User: My target is a RimJ/RimL family protein N-acetyltransferase from Geodermatophilus saharensis, and my starting design is a 70-residue minibinder.

Target: MTSLTTDRLLLRPLTEADLPELHRGVWSDPAVTWDGVARTPDQSRDRLRDAVEHWHRHGFGMWAAVRRDTGELCGFGGLQRLEGGDEVEVGYYLSRSCWGSGLGTEIAREALRHGFEDLHLDRVVAVVRPGNDASRRVLAKAGMRFDHQARHYDADVEVWVARPQPCNEGR

Starting design: SPEEAMRRLVEAANPAALEYSLYYFREEAESMSEEERRESLERIRRLPEEYPDKFSPEQRRILAAFLEEQ

Modelled complex:
């Protein structure tokens, strides 16, 4: 089982015990959800169960993001299969109390490092709704670049991409 | 549930998924009766025979090591 660390976070695999804090801090807060809709407790349980099953099936997934200095569960983020397909996407969702200090960037950078170095992925994508400048800044800081527009999750999105860095070669 | 635990072990796509599923089983087993736990471990022992195409050599080693520690 893989836990990772960043400067300020412990990233550990999600478990169903995380439900109360993730419902309160993430899924019941429309400012934090992907589509601006608060989830019911049953909907939150189903989403967390799906994230746990991703770990069981694939051996990677979304991490609980825990502040190392306080033990606060700030939210979750990491890697998952895009709509259950072959592409791997990076994403993160942080409670509002944890915004504005660069924790999203820490998660995205560590997720990309893990995907390339530990999982040996050829690339990682991210999907961003139009107008989400905060997410674009995080993705750019993590080294991702806009690639194309598409439809995912029943929405028009931007697809951003990162690839492993090749070694420089002499001429 | 015991059935869900077995499904997760069989459906693990790679060694890391199997390791996560065994860790998760160990956590769930703390609330099982001794009879339930013993029965579940015997089912795990038989999984490679019941599903010979589902477990790579590395996954078989992981299962064997886990069972030995129980």
């Amino acid at each position: 089982m893989t836990s990772l660390t960043t400067d300020r976070l412990l990233l550990r695999p999600l478990t169903e015990a995380d439900l109360p804090e993730l419902h309160r801090g993430v899924w019941s807060d429309p400012a934090v959800t992907w589509d601006g809709v608060a989830r019911t407790p049953d909907q939150s349980r189903d989403r967390l169960r799906d994230a746990v099953e991703h770990w069981h099936r694939h051996g990677f997934g979304m991490w609980a993001a825990v502040r190392r200095d306080t033990g606060e569960l700030c939210g979750f983020g990491g890697l998952q299969r895009l709509e259950g397909g072959d592409e791997v996407e990076v994403g993160y969702y942080l409670s509002r109390s944890c915004w504005g200090s660069g924790l999203g960037t820490e998660i995205a950078r560590e997720a990309l490092r893990h995907g390339f170095e530990d999982l040996h992925l050829d690339r990682v994508v991210a999907v961003v709704r139009p107008g989400n400048d905060a997410s674009r800044r995080v993705l750019a800081k993590a080294g991702m670049r806009f690639d194309h527009q598409a439809r995912h999750y029943d929405a028009d999105v931007e697809v951003w991409v990162a690839r492993p860095q090749p070694c420089n070669e002499g001429r | 549930s015991p059935e869900e635990a077995m499904r997760r072990l069989v459906e693990a796509a790679n060694p890391a998924a199997l390791e996560y599923s065994l860790y998760y089983f160990r956590e769930e087993a703390e609330s099982m009766s001794e009879e339930e736990r013993r029965e579940s471990l015997e089912r795990i022992r038989r999984l490679p025979e019941e599903y010979p195409d589902k477990f790579s050599p590395e996954q078989r080693r992981i299962l064997a090591a886990f069972l030995e520690e129980q």

How does the design sit on the target?

Reply: All the structures and binding outcomes here are computed, not measured. The binder's second helix lies across the target's Pro13 to Thr15 stretch and the end of the helix carrying Val52 to His58. There, binder Tyr20 and Tyr24 rest against target His56 and its surroundings, and binder Ser21 hydrogen-bonds to that histidine. From the binder's first helix, Glu4, Arg7, Arg8 and Glu11 form salt bridges with target Arg49, Glu53 and Arg57.

User: What happens in the first trial, R7E/A16N/S21A/F55L?

Reply: Binder Arg7 pairs with target Glu53, though it also lies near the like-charged target Arg57. Ala16 rests on target Gly59, Ser21 bonds to target His56, and Phe55, in a binder loop, has no lasting contact. Predicted binding is greatly reduced, so the starting design stays the running best. The variant cannot be placed reliably. Losing the serine hydroxyl or putting a negative charge near target Glu53 could contribute, but the mutations are not separated.

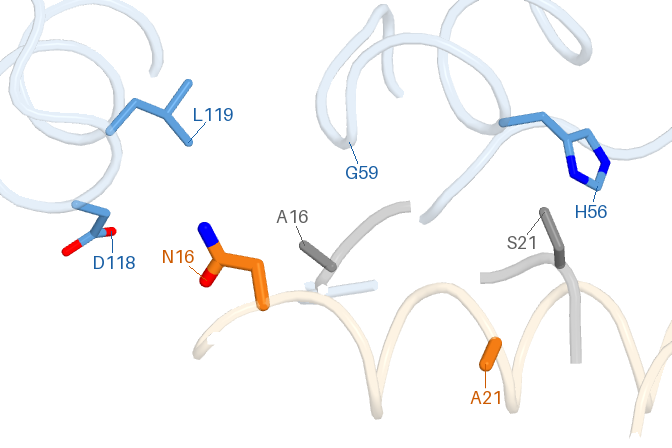
A16N and S21A are shown with old side chains in gray, new ones in orange, and target His56, Gly59, Asp118 and Leu119 in blue. In every panel, a dashed line is a polar contact in that particular model; the text follows the consensus of the predictions, so the two can differ.

User: What about A16G/A17S?

Reply: These alanines, early in the binder's second helix, touch target Gly59 and His58 respectively. Predicted binding is greatly improved, and this becomes the running best. Gly16 only grazes target Gly59, while Ser17 hydrogen-bonds to the backbone of target His56, Arg57 and Gly59. Binder Tyr20 gains contact with target Val52, and Tyr23 with target Thr15 and the Pro13 backbone. Binder Arg7 loses both its salt bridge and its like-charge neighbor, and Ala13 loses a backbone bond to target Arg57.

A helix end exposes carbonyls that suit a small hydroxyl donor, and glycine may allow a closer approach, though neither mutation can be credited alone.

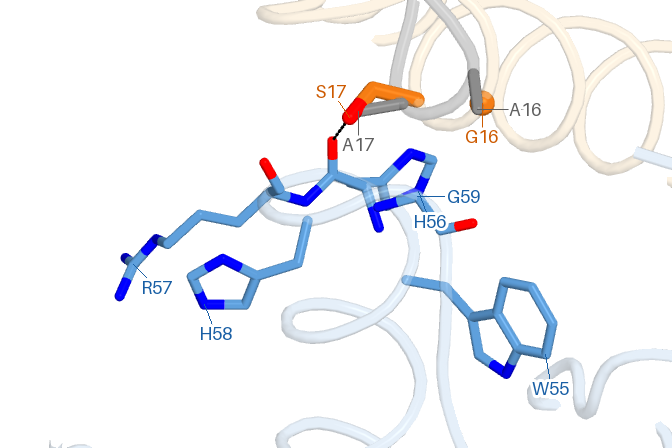
A16G and A17S appear beside target residues Trp55 through Gly59.

User: How does Y20I fare on that design?

Reply: Binder Tyr20 nestles among target Pro13, Val52, Trp55 and His56 and hydrogen-bonds to the backbone of target Leu14. With isoleucine, predicted binding is sharply reduced, and the mutation is dropped. No dependable bound arrangement emerges. A shorter, branched side chain probably cannot fill the ring's space, and it has no hydroxyl to offer.

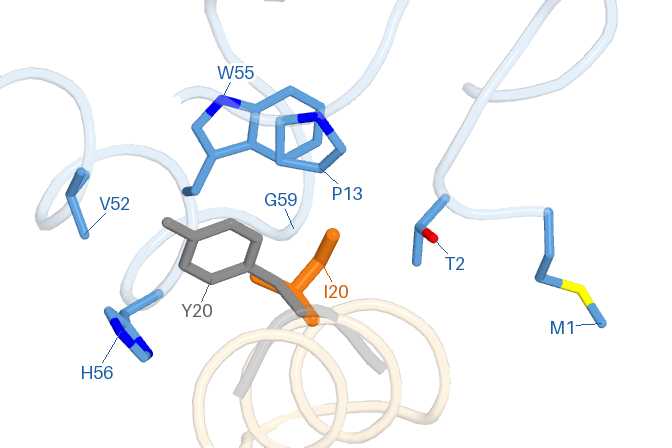
Y20I is shown with target Pro13, Val52, Trp55 and His56.

User: And Q59F?

Reply: Gln59, in the binder's fourth helix, makes no persistent contact with the target. Predicted binding is improved, so Phe59 joins the running best. It makes no persistent contact either, which leaves the gain unexplained by the interface.

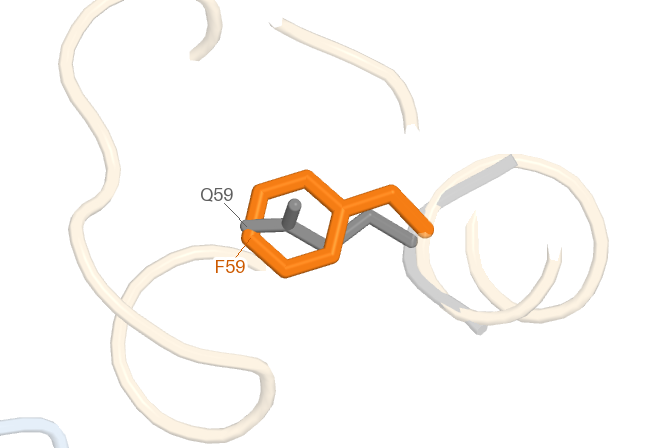
Q59F is shown with no target residue near enough to draw.

User: What does A5L/M6I/E28M/E30K do?

Reply: Ala5 and Met6 lie in the binder's first helix, Glu28 and Glu30 in its second, and none consistently touches the target. The set improves predicted binding and is carried forward whole. Met28 brushes target Thr15, binder Tyr23 loses its packing against that threonine, and the other new residues stay off the interface. These small shifts neither explain the gain nor single out a mutation.

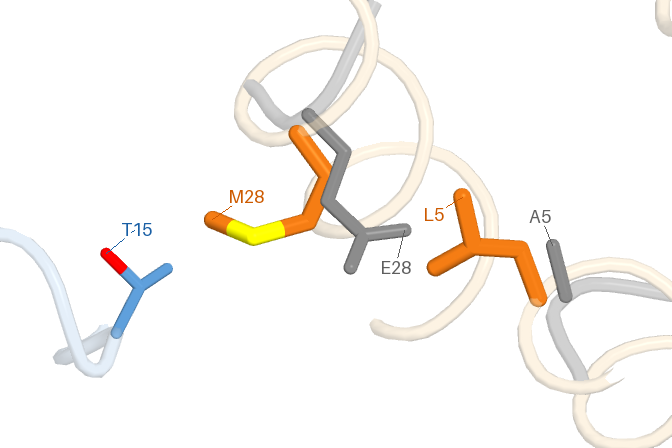
E28M and A5L are shown with target Thr15.

User: What is the result of Y20L/Y24F?

Reply: Binder Tyr20 occupies its niche between target Pro13 and Trp55. Tyr24 lies against target Thr15, Glu16, Val52 and His56, hydrogen-bonding to the glutamate. Predicted binding is greatly reduced, and both tyrosines stay. The variant has no reliable placement. Both replacements are hydrophobic but lack hydroxyls, suggesting that a greasy surface is not enough, although the cost of Y24F alone is unknown.

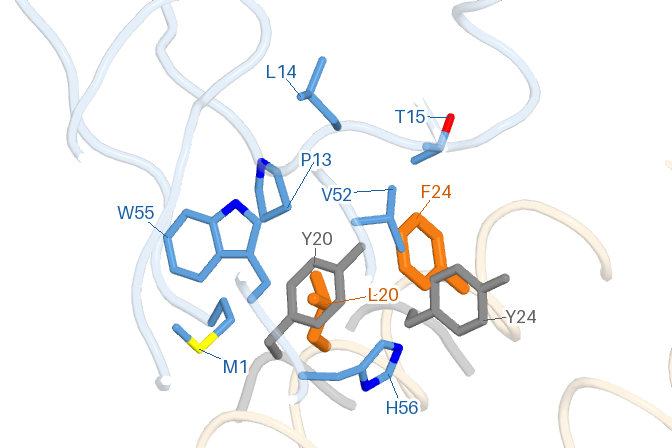
Y20L and Y24F appear with target Pro13, Leu14, Thr15, Val52, Trp55 and His56.

User: How about R8V/G16L/Y20S/Y24S?

Reply: Binder Arg8 forms a salt bridge with target Glu53 and leans on target His56, Gly16 skims target Gly59, and the tyrosines supply much of the packing. This trial strongly reduces predicted binding, leaving the running best in place. Where the variant sits is uncertain. Serines likely leave the tyrosine sites largely empty, which could mask whatever the other mutations do.

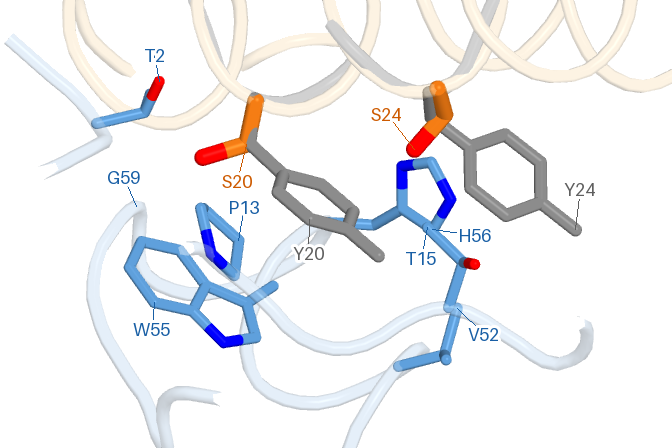
Y20S and Y24S are laid onto the earlier design's pose beside target Pro13, Thr15, Val52, Trp55 and His56.

User: What happens with Y20K?

Reply: The binder's Tyr20 ring contacts target Pro13, Val52, Trp55 and His56. Predicted binding is much reduced with lysine, which is not kept. No trustworthy complex results. Lysine is long and can donate hydrogen bonds, but a flexible, charged chain is presumably a poor substitute for a flat ring in this fairly nonpolar niche.

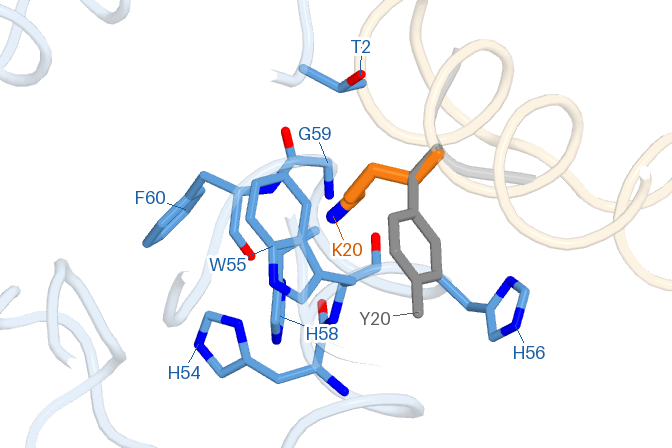
Y20K is overlaid on the earlier design's pose near target Trp55, His56, Gly59 and Phe60.

User: And G16Y/S17A/S40T/E68A?

Reply: Binder Gly16 lightly touches target Gly59, and Ser17 bonds to the backbone at the target's helix end. Ser40 and Glu68, in the binder's third and fourth helices, have no regular target partners. The outcome is a large reduction in predicted binding, so none is adopted. Tyr16 reaches target Gly59, Asp118 and Leu119, bonding to the Asp118 backbone, while Ala17 only grazes target Trp55, His56 and Gly59. The added contacts may not repay the lost serine bonds, or the bulky ring may hinder a close fit.

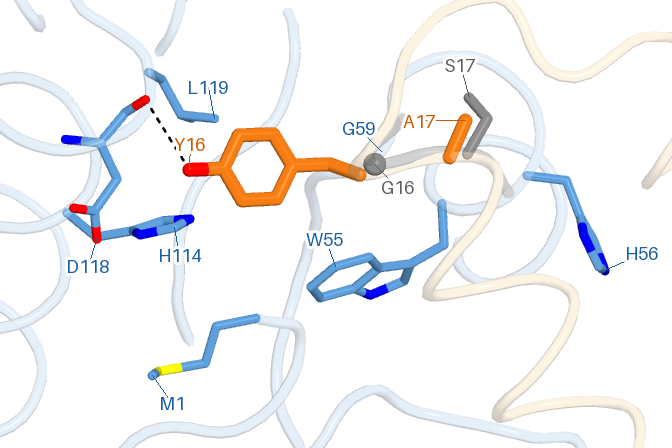
G16Y and S17A are shown with target Trp55, His56, Gly59, Asp118 and Leu119.

User: What does S21E do?

Reply: Binder Ser21 hydrogen-bonds to target His56. Glutamate reduces predicted binding, and serine is retained. Glu21 still bonds to the histidine and also presses against it, but binder Arg8 loses its salt bridge to target Glu53, Asn14 its bond to the target His58 backbone, and Tyr20 its contact with target Val52. The longer side chain seems to keep its own partner by displacing its neighbors.

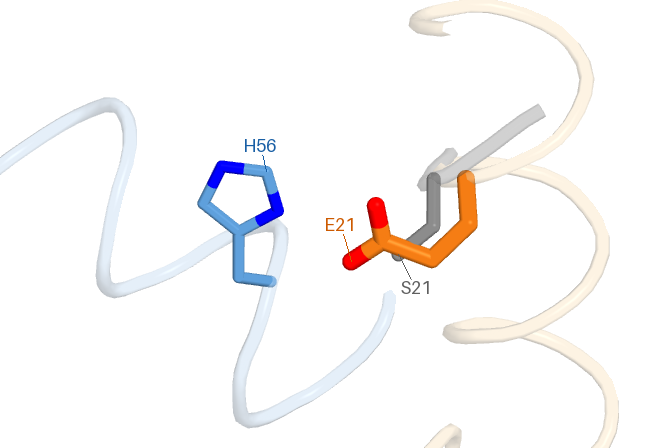
S21E is shown next to target His56.

User: How does Y20R/S21K turn out?

Reply: Binder Tyr20 and Ser21 both engage target His56, with the tyrosine also reaching the target Leu14 backbone. Predicted binding is heavily reduced, and the running best stands. The prediction settles on no clear arrangement. Losing Tyr20 may be sufficient, given the single mutations there, so the share due to Lys21 is unclear.

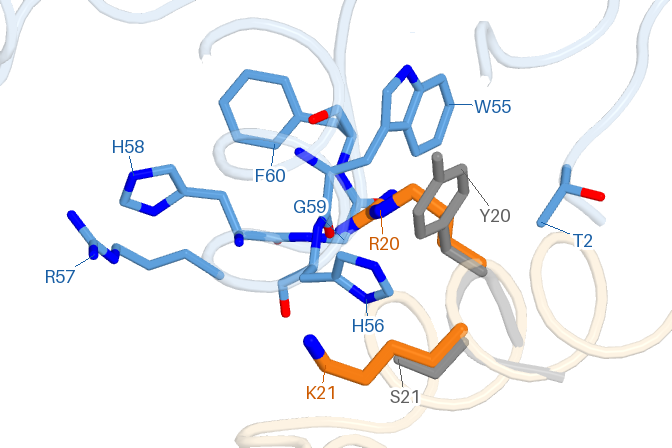
Y20R and S21K are placed on the earlier design's pose alongside target Trp55 through Phe60.

User: What about Y24Q?

Reply: Binder Tyr24 covers target Thr15, Glu16, Val52 and His56, with a hydrogen bond to Glu16. Here predicted binding is greatly reduced, so the tyrosine remains. Gln24 hydrogen-bonds to target His56 but gives up that packing. Binder Ser17 also loses its bond to the target Arg57 backbone, and Tyr23 its bond to the target Pro13 backbone. The broad ring probably helps seat the whole helix.

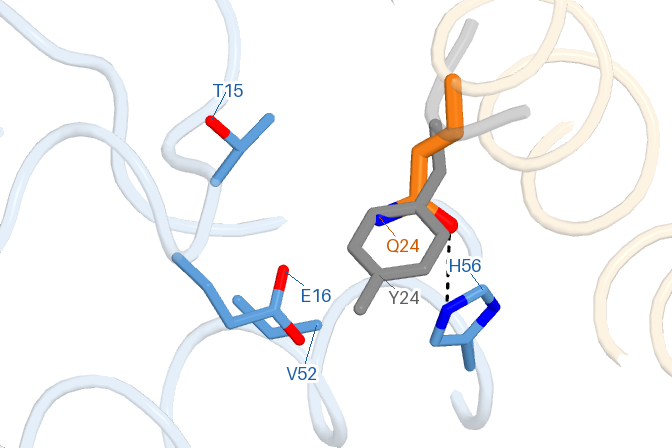
Y24Q appears with target Thr15, Glu16, Val52 and His56.

User: What comes of R8E/A13K/Y20A/S21T?

Reply: Binder Arg8 pairs with target Glu53, loop residue Ala13 brushes target Arg57, and Tyr20 and Ser21 meet at target His56. Together these mutations sharply reduce predicted binding and are discarded. No contacts can be assigned with confidence. Removing the ring is a likely cause, and Glu8 may add repulsion from target Glu53.

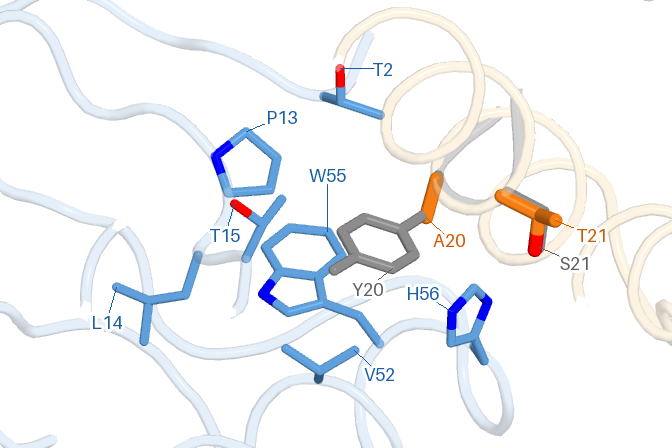
Y20A and S21T are superimposed on the earlier design's pose with target Pro13, Leu14, Val52, Trp55 and His56.

User: And E19D/S21L?

Reply: Binder Glu19 hydrogen-bonds to the backbone of target Met1, and Ser21 to target His56. Predicted binding is strongly reduced, and neither mutation is kept. Asp19 just reaches target Met1 and Thr2, while Leu21 touches the histidine without bonding. Binder Asn14 and Ser17 lose their bonds to the backbone of target His58 and Arg57 respectively, and Tyr24 leaves target Val52. The resemblance to S21E suggests crowding at position 21, though the shorter aspartate may also matter.

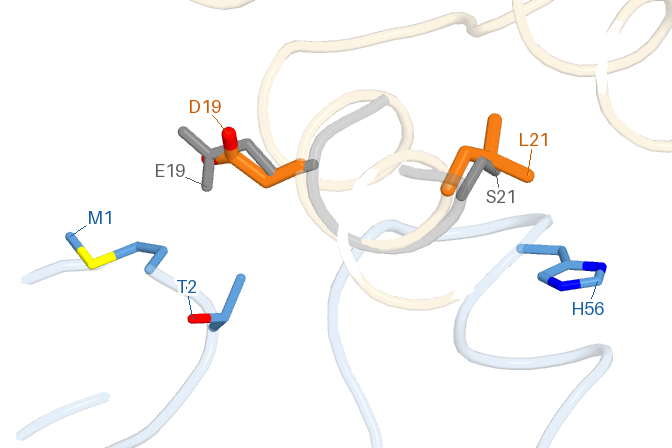
E19D and S21L are shown with target Met1, Thr2 and His56.

User: How does R8T/Y23F fare?

Reply: Binder Arg8 contacts target Glu53 and His56, while Tyr23 rests on target Pro13 and bonds to its backbone. Predicted binding is reduced, so the running best holds. Thr8 still touches target His56 but makes no salt bridge, and Phe23 lies against target Pro13 and Thr15 without a hydrogen bond. Either missing polar interaction could account for the decline.

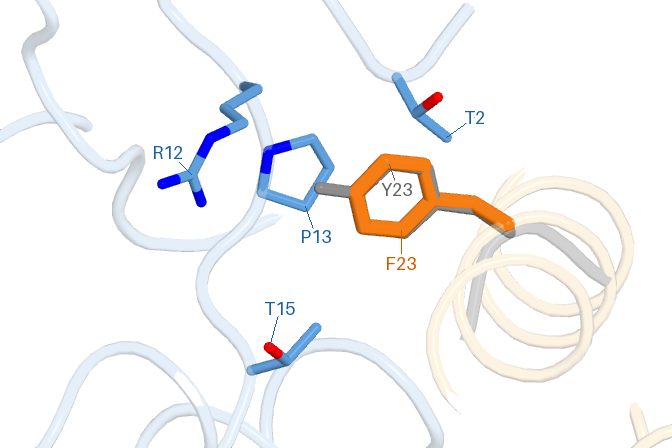
Y23F appears beside target Thr2, Arg12, Pro13 and Thr15.

User: Which design is best overall, and what does this target want from a binder?

Reply: The best carries A5L/M6I/A16G/A17S/E28M/E30K/Q59F. Its predicted binding is greatly improved over the start, and its interface is modelled with confidence.

Final design: SPEELIRRLVEAANPGSLEYSLYYFREMAKSMSEEERRESLERIRRLPEEYPDKFSPEFRRILAAFLEEQ

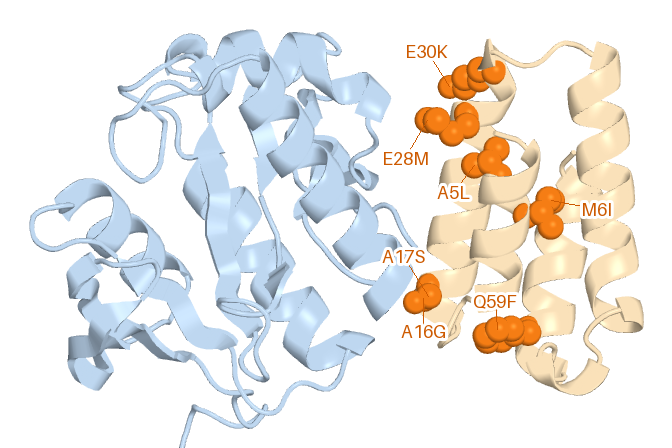
The final complex shows the target in pale blue and the binder in pale orange, with side chains that differ from the start as orange spheres.

The predictions favor a helix that combines aromatic packing with small hydrogen-bonding residues around target His56. Binder Tyr20 and Tyr24 carry the packing and bond to the target's Leu14 backbone and to Glu16, respectively. Gly16 and Ser17 are favored as a pair against the target's helix end, and Ser21 suits the spot beside the histidine.

Around that core, binder Arg8 pairs with target Glu53 and Tyr23 bonds to the target Pro13 backbone, though their separate worth is untested. Binder Asn14 and Glu19 add bonds to the target backbone, and Glu27 touches target Thr15. Phe59 and the A5L/M6I/E28M/E30K set help for reasons the contacts do not reveal.

The predictions argue against replacing binder Tyr20, trading the Tyr24 ring for a flexible polar chain, or lengthening residue 21. Less directly, they discourage combining bulk at position 16 with loss of the Ser17 hydroxyl, even when that creates new contacts.